# Minibinder mutations against TonB C terminal

The target was TonB C terminal.

Target sequence: MARRRIQLVWLVAALLLVCSARARAEEEKVNTIREAIAKIGSCWKPPPLARANPIDITVIVSFNRAGEILGRPRITYESEQATDNDRVEYRVAVMEALQRCSPMPFTDSMAGAVAGRPFAIQFHNRKPPPPQPTEKRAWLTPKIL

Starting binder: MYYYKSDADTADALIKALKDDKDPNLRIYAPISADGEYAYFVLRDARDPKYAKLYKKLKEELR

The predicted pose of the binder on its target:
């Protein structure tokens, strides 16, 4: 009797550990655009103000189904007033953020929806929450991306 | 390149509705900020009635 109870305790403990690991993994998966934005935001660490002026930088990045980055991220915008130091500091910080987030933990549904599609990610160091920007429904004019 | 600015939930619904659309001109642009408030949706030609109609329908359903 005592040996069966000890074995049951170990079996129950092992089962609980497996369940906890699985549940934790599922809770961290990214299933929506909102969750993807939040995940990338959690990986973002802007350069300190002592090291660089705050700028905006936009990077085009694509992911495969495994959430790994496809090819090289491509910078398409940096604030016009950025110094060379600001650009270097922000480009490094962006690469580090993308490395910390890779691979993106997509669900199968999300991976199917976004794999191979480019994300234009705007990184910045403004105080949250920003003022509500004027909604630009761009009359769909061409823009350099 | 034409794009259509959207909230994140409408953009998510649109992306998932179009998951089987292999058009290489359909792109997603999502500005990422610390607050995570915005997503763009980029259609290579947003004047295409198919995408505009679908977007309007999904936005109304998510009100």
């Amino acid at each position: 009797m005592a040996r069966r109870r000890i074995q049951l305790v170990w079996l129950v403990a092992a089962l609980l550990l497996v369940c906890s690991a699985r549940a934790r993994a599922e809770e961290e998966k990214v299933n929506t655009i909102r969750e993807a934005i939040a995940k990338i935001g959690s990986c973002w660490k802007p350069p300190p103000l002592a090291r660089a002026n705050p700028i905006d930088i936009t990077v085009i990045v694509s992911f495969n189904r495994a959430g790994e980055i496809l090819g090289r991220p491509r910078i398409t915008y940096e604030s016009e007033q950025a110094t060379d130091n600001d650009r270097v500091e922000y480009r490094v910080a962006v690469m580090e953020a993308l490395q910390r987030c890779s691979p993106m933990p997509f669900t199968d549904s999300m991976a199917g929806a976004v794999a191979g599609r480019p994300f234009a990610i705007q990184f910045h160091n403004r105080k949250p929450p920003p003022p509500q920007p004027t909604e630009k429904r761009a009359w769909l004019t061409p823009k350099i991306l | 390149m034409y794009y259509y600015k959207s909230d994140a939930d409408t953009a998510d619904a649109l992306i998932k509705a179009l998951k089987d659309d292999k058009d290489p001109n359909l792109r997603i642009y999502a500005p990422i900020s610390a607050d995570g408030e915005y997503a763009y949706f980029v259609l290579r030609d947003a004047r295409d009635p198919k995408y505009a109609k679908l977007y309007k329908k999904l936005k109304e359903e998510l009100r």

All structures and binding effects described here were computed, and none were measured.

## D9E, I15G, R27L

The predicted call on D9E, I15G and R27L together was reduced binding, so the starting design remained the baseline. In the binder's first helix, D9 had formed a salt bridge with target R34 and I15 had rested against target A113. R27, on the second strand, had contacted target P118. The variant could not be placed reliably. Glycine removes a hydrophobic side chain and tends to destabilize helices, making I15G a plausible cause, but the mutations were not separated.

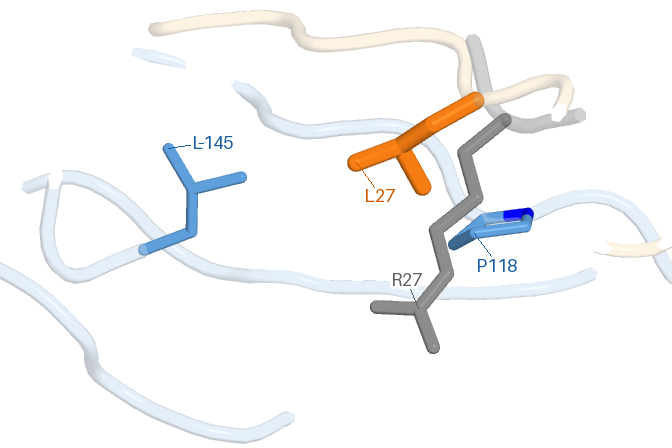
R27L near target P118 and L145, overlaid on the earlier pose, with the old side chain gray, the new one orange and target residues blue. These views use one predicted model apiece and draw its polar contacts as dashes; the text follows the consensus of the predictions, so the two can differ.

## Y4W, A8M, K16A

For Y4W, A8M and K16A, the computed change in binding was a decrease, and the baseline stood. On the binder's first strand, W4 met target R137 where tyrosine had met L140. In the first helix, M8 extended alanine's contact with target R34 to I33 and I37, while A16 lost lysine's hydrogen bond to the backbone of target N31. The added packing may not have made up for that bond.

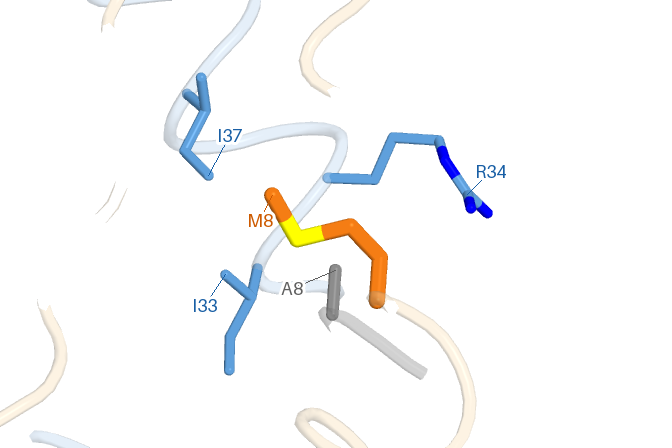
A8M beside target I33, R34 and I37.

## Y2G

The Y2G variant was expected to bind far less avidly than the baseline and was dropped. Binder Y2, on the first strand, had lain against target P142, and with glycine no dependable pose emerged. Aromatic rings stack well on proline, so the loss may reflect that missing contact, a floppier strand, or both.

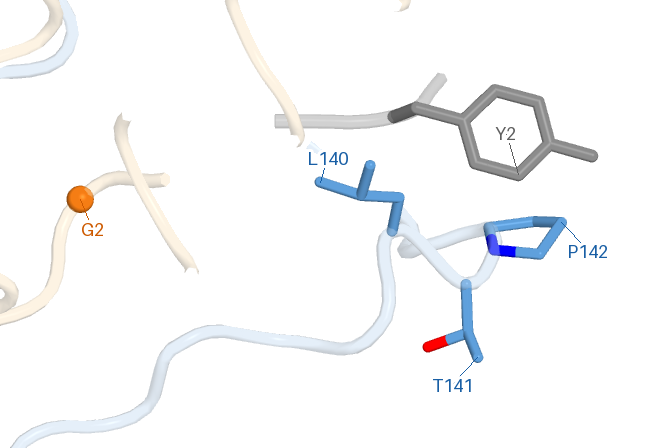
Y2G overlaid on the earlier pose, near target L140, T141 and P142.

## Y3N, A30G, A46R

Together, Y3N, A30G and A46R were predicted to reduce binding sharply and were not kept. Binder Y3 had contacted target K143, A30 had made a backbone hydrogen bond with target A120, and loop residue A46 had no lasting target contact. The variant's placement was uncertain. Losing the aromatic ring or loosening the second strand with glycine could each have contributed.

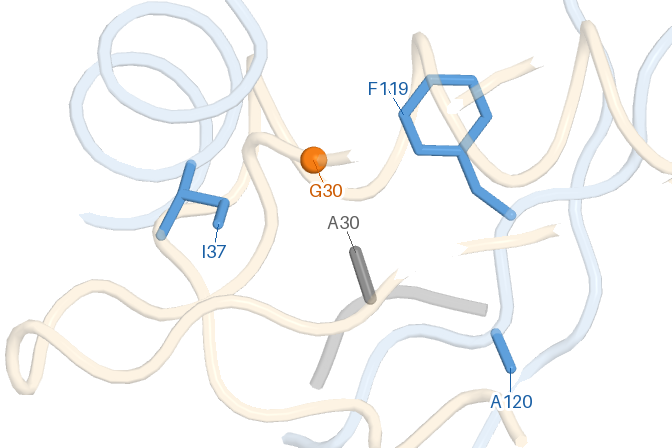
A30G overlaid on the earlier pose, near target I37, F119 and A120.

## A39V

The modelled effect of A39V was an increase in binding, and this variant became the baseline. On the binder's third strand, alanine had only grazed target I33 and I37, and valine made no consistent target contact. The gains appeared at binder I32, which added packing against target W44 and F123 and a backbone hydrogen bond with H124. Valine favors strands and may have helped indirectly by firming up the binder's sheet.

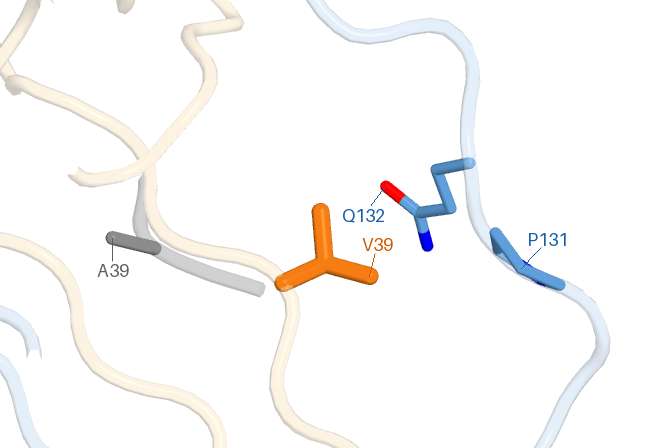
A39V with target P131 and Q132, the old binder overlaid on the new pose.

## L26Y, Y29M, I32Y

The variant carrying L26Y, Y29M and I32Y was likely to bind much more weakly than the baseline and was discarded. Binder L26 had brushed target R117 and P118, while Y29 had contacted target A120 and hydrogen-bonded to Q122. Binder I32 had nestled among target I37, I40, W44, I121 and F123. No reliable complex was obtained. The bulky tyrosines may have fitted poorly, though no single mutation could be blamed.

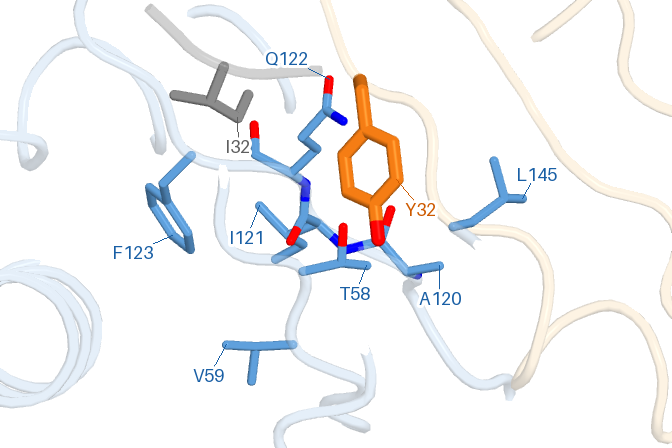
I32Y overlaid on the earlier pose, near target T58, V59, A120 to F123 and L145.

## Y4I, A30I, I32P

The prediction for Y4I, A30I and I32P was enhanced binding, and all three entered the baseline. Binder I30 kept alanine's backbone hydrogen bonds with target A120 and Q122 and added packing against I37, F119 and I121, a hydrophobic patch well suited to isoleucine. Binder P32 gave up its predecessor's hydrophobic cluster and backbone bonds to lie against target Q122, H124 and P130. Binder I4 lacked tyrosine's contact with target A138.

The pose shifted, bringing binder I15 against target I33 and M110. I30 seemed to take over part of I32's anchoring role, but its contribution was not isolated.

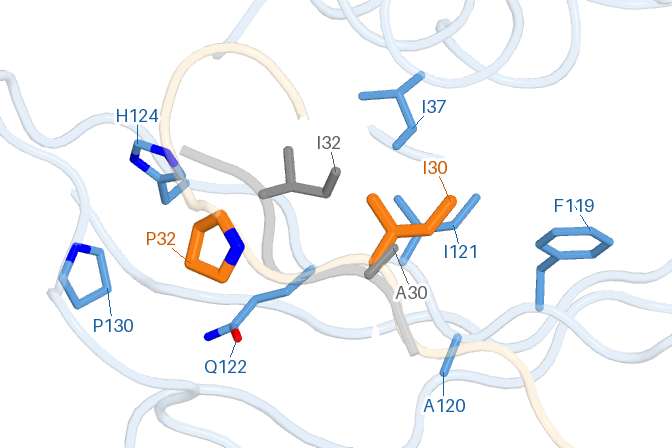
I32P and A30I with target I37, F119 to Q122, H124 and P130, the old binder overlaid on the new pose.

## I28L

Computed binding decreased with I28L, so isoleucine stayed. This second-strand binder residue kept its backbone bonds with target P118 and A120 and its contact with F119, but traded packing on R117 for I33. Isoleucine's branch near the backbone probably suited both the strand and the local surface better.

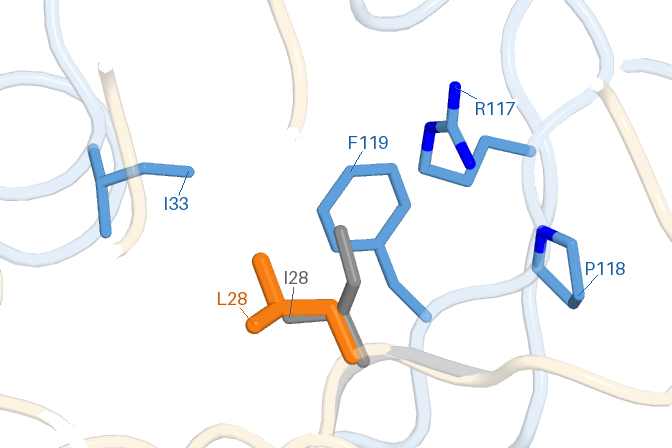
I28L among target I33, R117, P118 and F119.

## K5Y

The K5Y variant was expected to bind less avidly than the baseline and was set aside. Lysine, on the binder's first strand, had no persistent target contact, and tyrosine only skimmed target L140. The pose moved: binder Y3 lost target L140, and binder K22 lost its hold on target A115 and R117. These losses apparently outweighed gains elsewhere, including contacts from binder I28 and V39 to target I33.

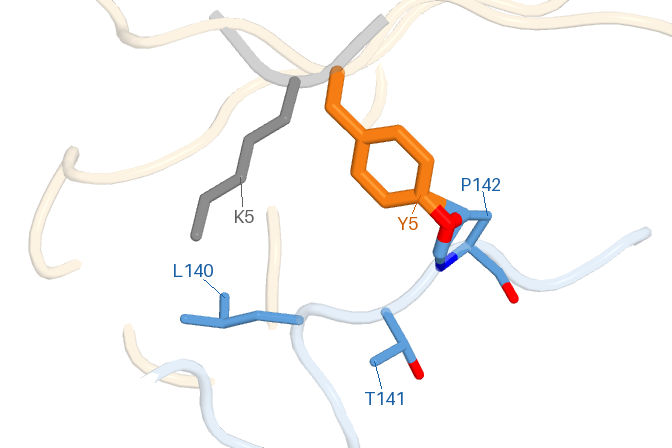
K5Y near target L140, T141 and P142.

## K16R

K16R was predicted to enhance binding and was carried into the baseline. In the binder's first helix, lysine had hydrogen-bonded to the backbone of target N31 and touched A113. Arginine kept that bond, added hydrogen bonds to target N31 and S109, and packed against M110 instead. Its broad guanidinium group can reach several acceptors at once, which likely suited this polar site.

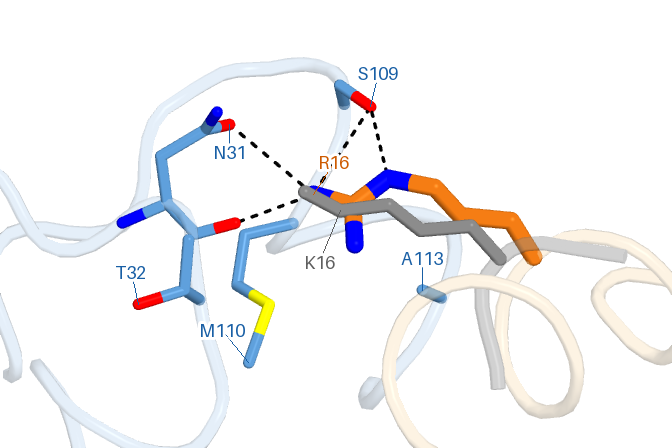
K16R with target N31, T32, S109, M110 and A113.

## P31D

The modelled change for P31D was a decrease in binding, and proline was retained. This binder loop position had no stable target contact, whereas aspartate touched target A120. However, the pose shifted, binder D12 lost its packing on target I33, and binder K22 lost hydrogen bonds to the target backbone at G112 and A115. Proline's rigidity may have helped hold the binder in position.

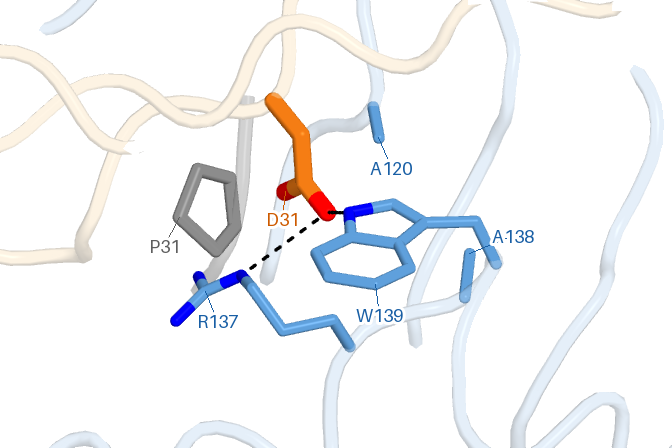
P31D with target A120, R137, A138 and W139, the old binder overlaid on the new pose.

## Y29R

The Y29R variant was likely to bind about as well as the baseline, which was left unchanged. Tyrosine, on the binder's second strand, had contacted target A120, Q122 and L140 and hydrogen-bonded to Q122. Arginine kept only A120, and binder Y3 lost target P142. Those lost contacts appeared dispensable here.

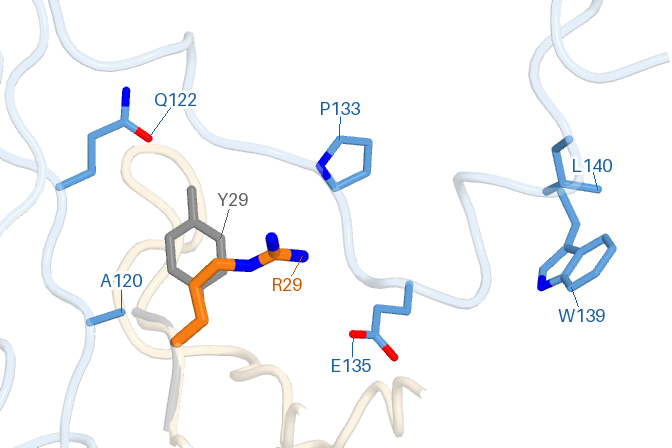
Y29R near target A120, Q122, P133, E135, W139 and L140.

## Y29R, E37D, A52K

The predicted call on Y29R combined with E37D and A52K was reduced binding, and none was kept. Binder R29 again contacted only target A120. In a binder loop, D37 formed a salt bridge with target R34, which glutamate had scarcely reached. In the second helix, K52 lost alanine's contact with target L145, and the pose shifted. Since Y29R alone had been neutral, the cost presumably involved the other mutations or their combination.

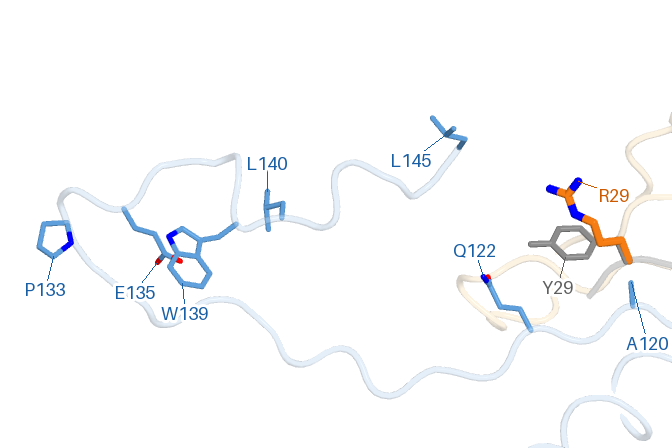
Y29R in the triple variant, near target A120, Q122, P133, E135, W139, L140 and L145.

## E37D

For E37D alone, computed binding was essentially unchanged, and the baseline stayed. Binder D37 again turned a marginal contact with target R34 into a salt bridge, perhaps too exposed to add much. This pointed to A52K, or the combination, as the previous variant's problem. Binder A52 lost target L145 here too, so that lost contact alone did not explain the earlier decrease.

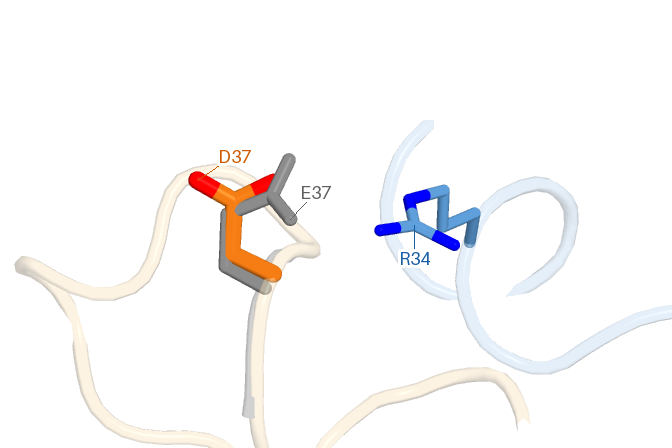
E37D beside target R34.

## A8S, Y29R, A34G

The variant with A8S, Y29R and A34G was expected to bind less avidly than the baseline and was not adopted. Binder S8 only grazed target I33 and R34, where alanine had packed on R34. Binder R29 contacted target A120 and I144 but lost Q122 and L140. Binder G34 brushed target I37, where alanine had no regular contact. The pose shifted, rearranging contacts around target R117, possibly because glycine loosened the binder loop.

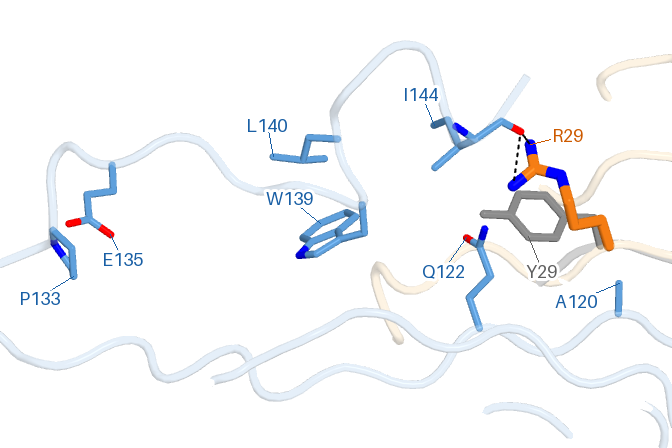
Y29R in this variant, near target A120, Q122, P133, E135, W139, L140 and I144.

## A8S

Alone, A8S was predicted to leave binding about the same, so alanine stayed. Serine weakened the first helix's contact with target R34, and binder Y3 and A52 lost target P142 and L145, at little apparent cost. With A8S and Y29R each neutral, the preceding decrease probably arose from A34G or from the mutations acting together.

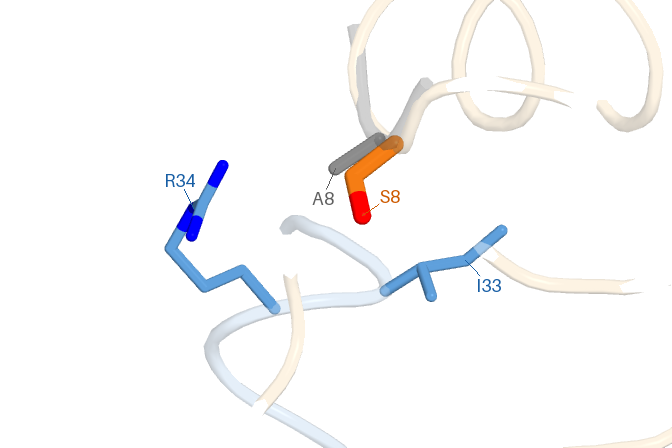
A8S beside target I33 and R34.

## Resulting design

The best design carried Y4I, K16R, A30I, I32P and A39V. It was predicted to bind far better than the starting binder, with a confidently modelled interface.

Sequence: MYYIKSDADTADALIRALKDDKDPNLRIYIPPSADGEYVYFVLRDARDPKYAKLYKKLKEELR

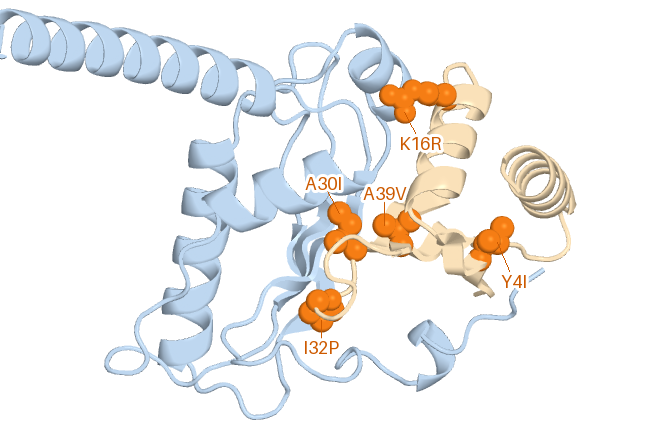
The whole complex, with the target pale blue, the binder pale orange and side chains that differ from the start as orange spheres.

## What the predictions favored

The predictions favored a binder strand paired with the target backbone at P118, A120 and Q122. Isoleucine suited binder position 28, against target R117 and F119. Isoleucine at 30 covered target I37, F119 and I121, although it was only tested alongside P32 and I4. Valine at 39 appeared to support the interface indirectly.

On the first helix, the favored design had acidic D9 facing target R34, D12 bonded to the I33 backbone, hydrophobic I15 against I33, M110 and A113, and arginine at 16 reaching N31 and S109. Binder L18, D21 and K22 held the target's G112 to R117 stretch, and aromatic Y3 lay along target W139 to P142.

The predictions argued against glycine at binder position 2, tyrosine at 5, leucine at 28 and aspartate at 31. Serine at 8, arginine at 29 and aspartate at 37 were each tolerated alone, but the combinations containing them fared worse. Added contacts did not reliably improve predicted binding, particularly when existing ones were lost elsewhere.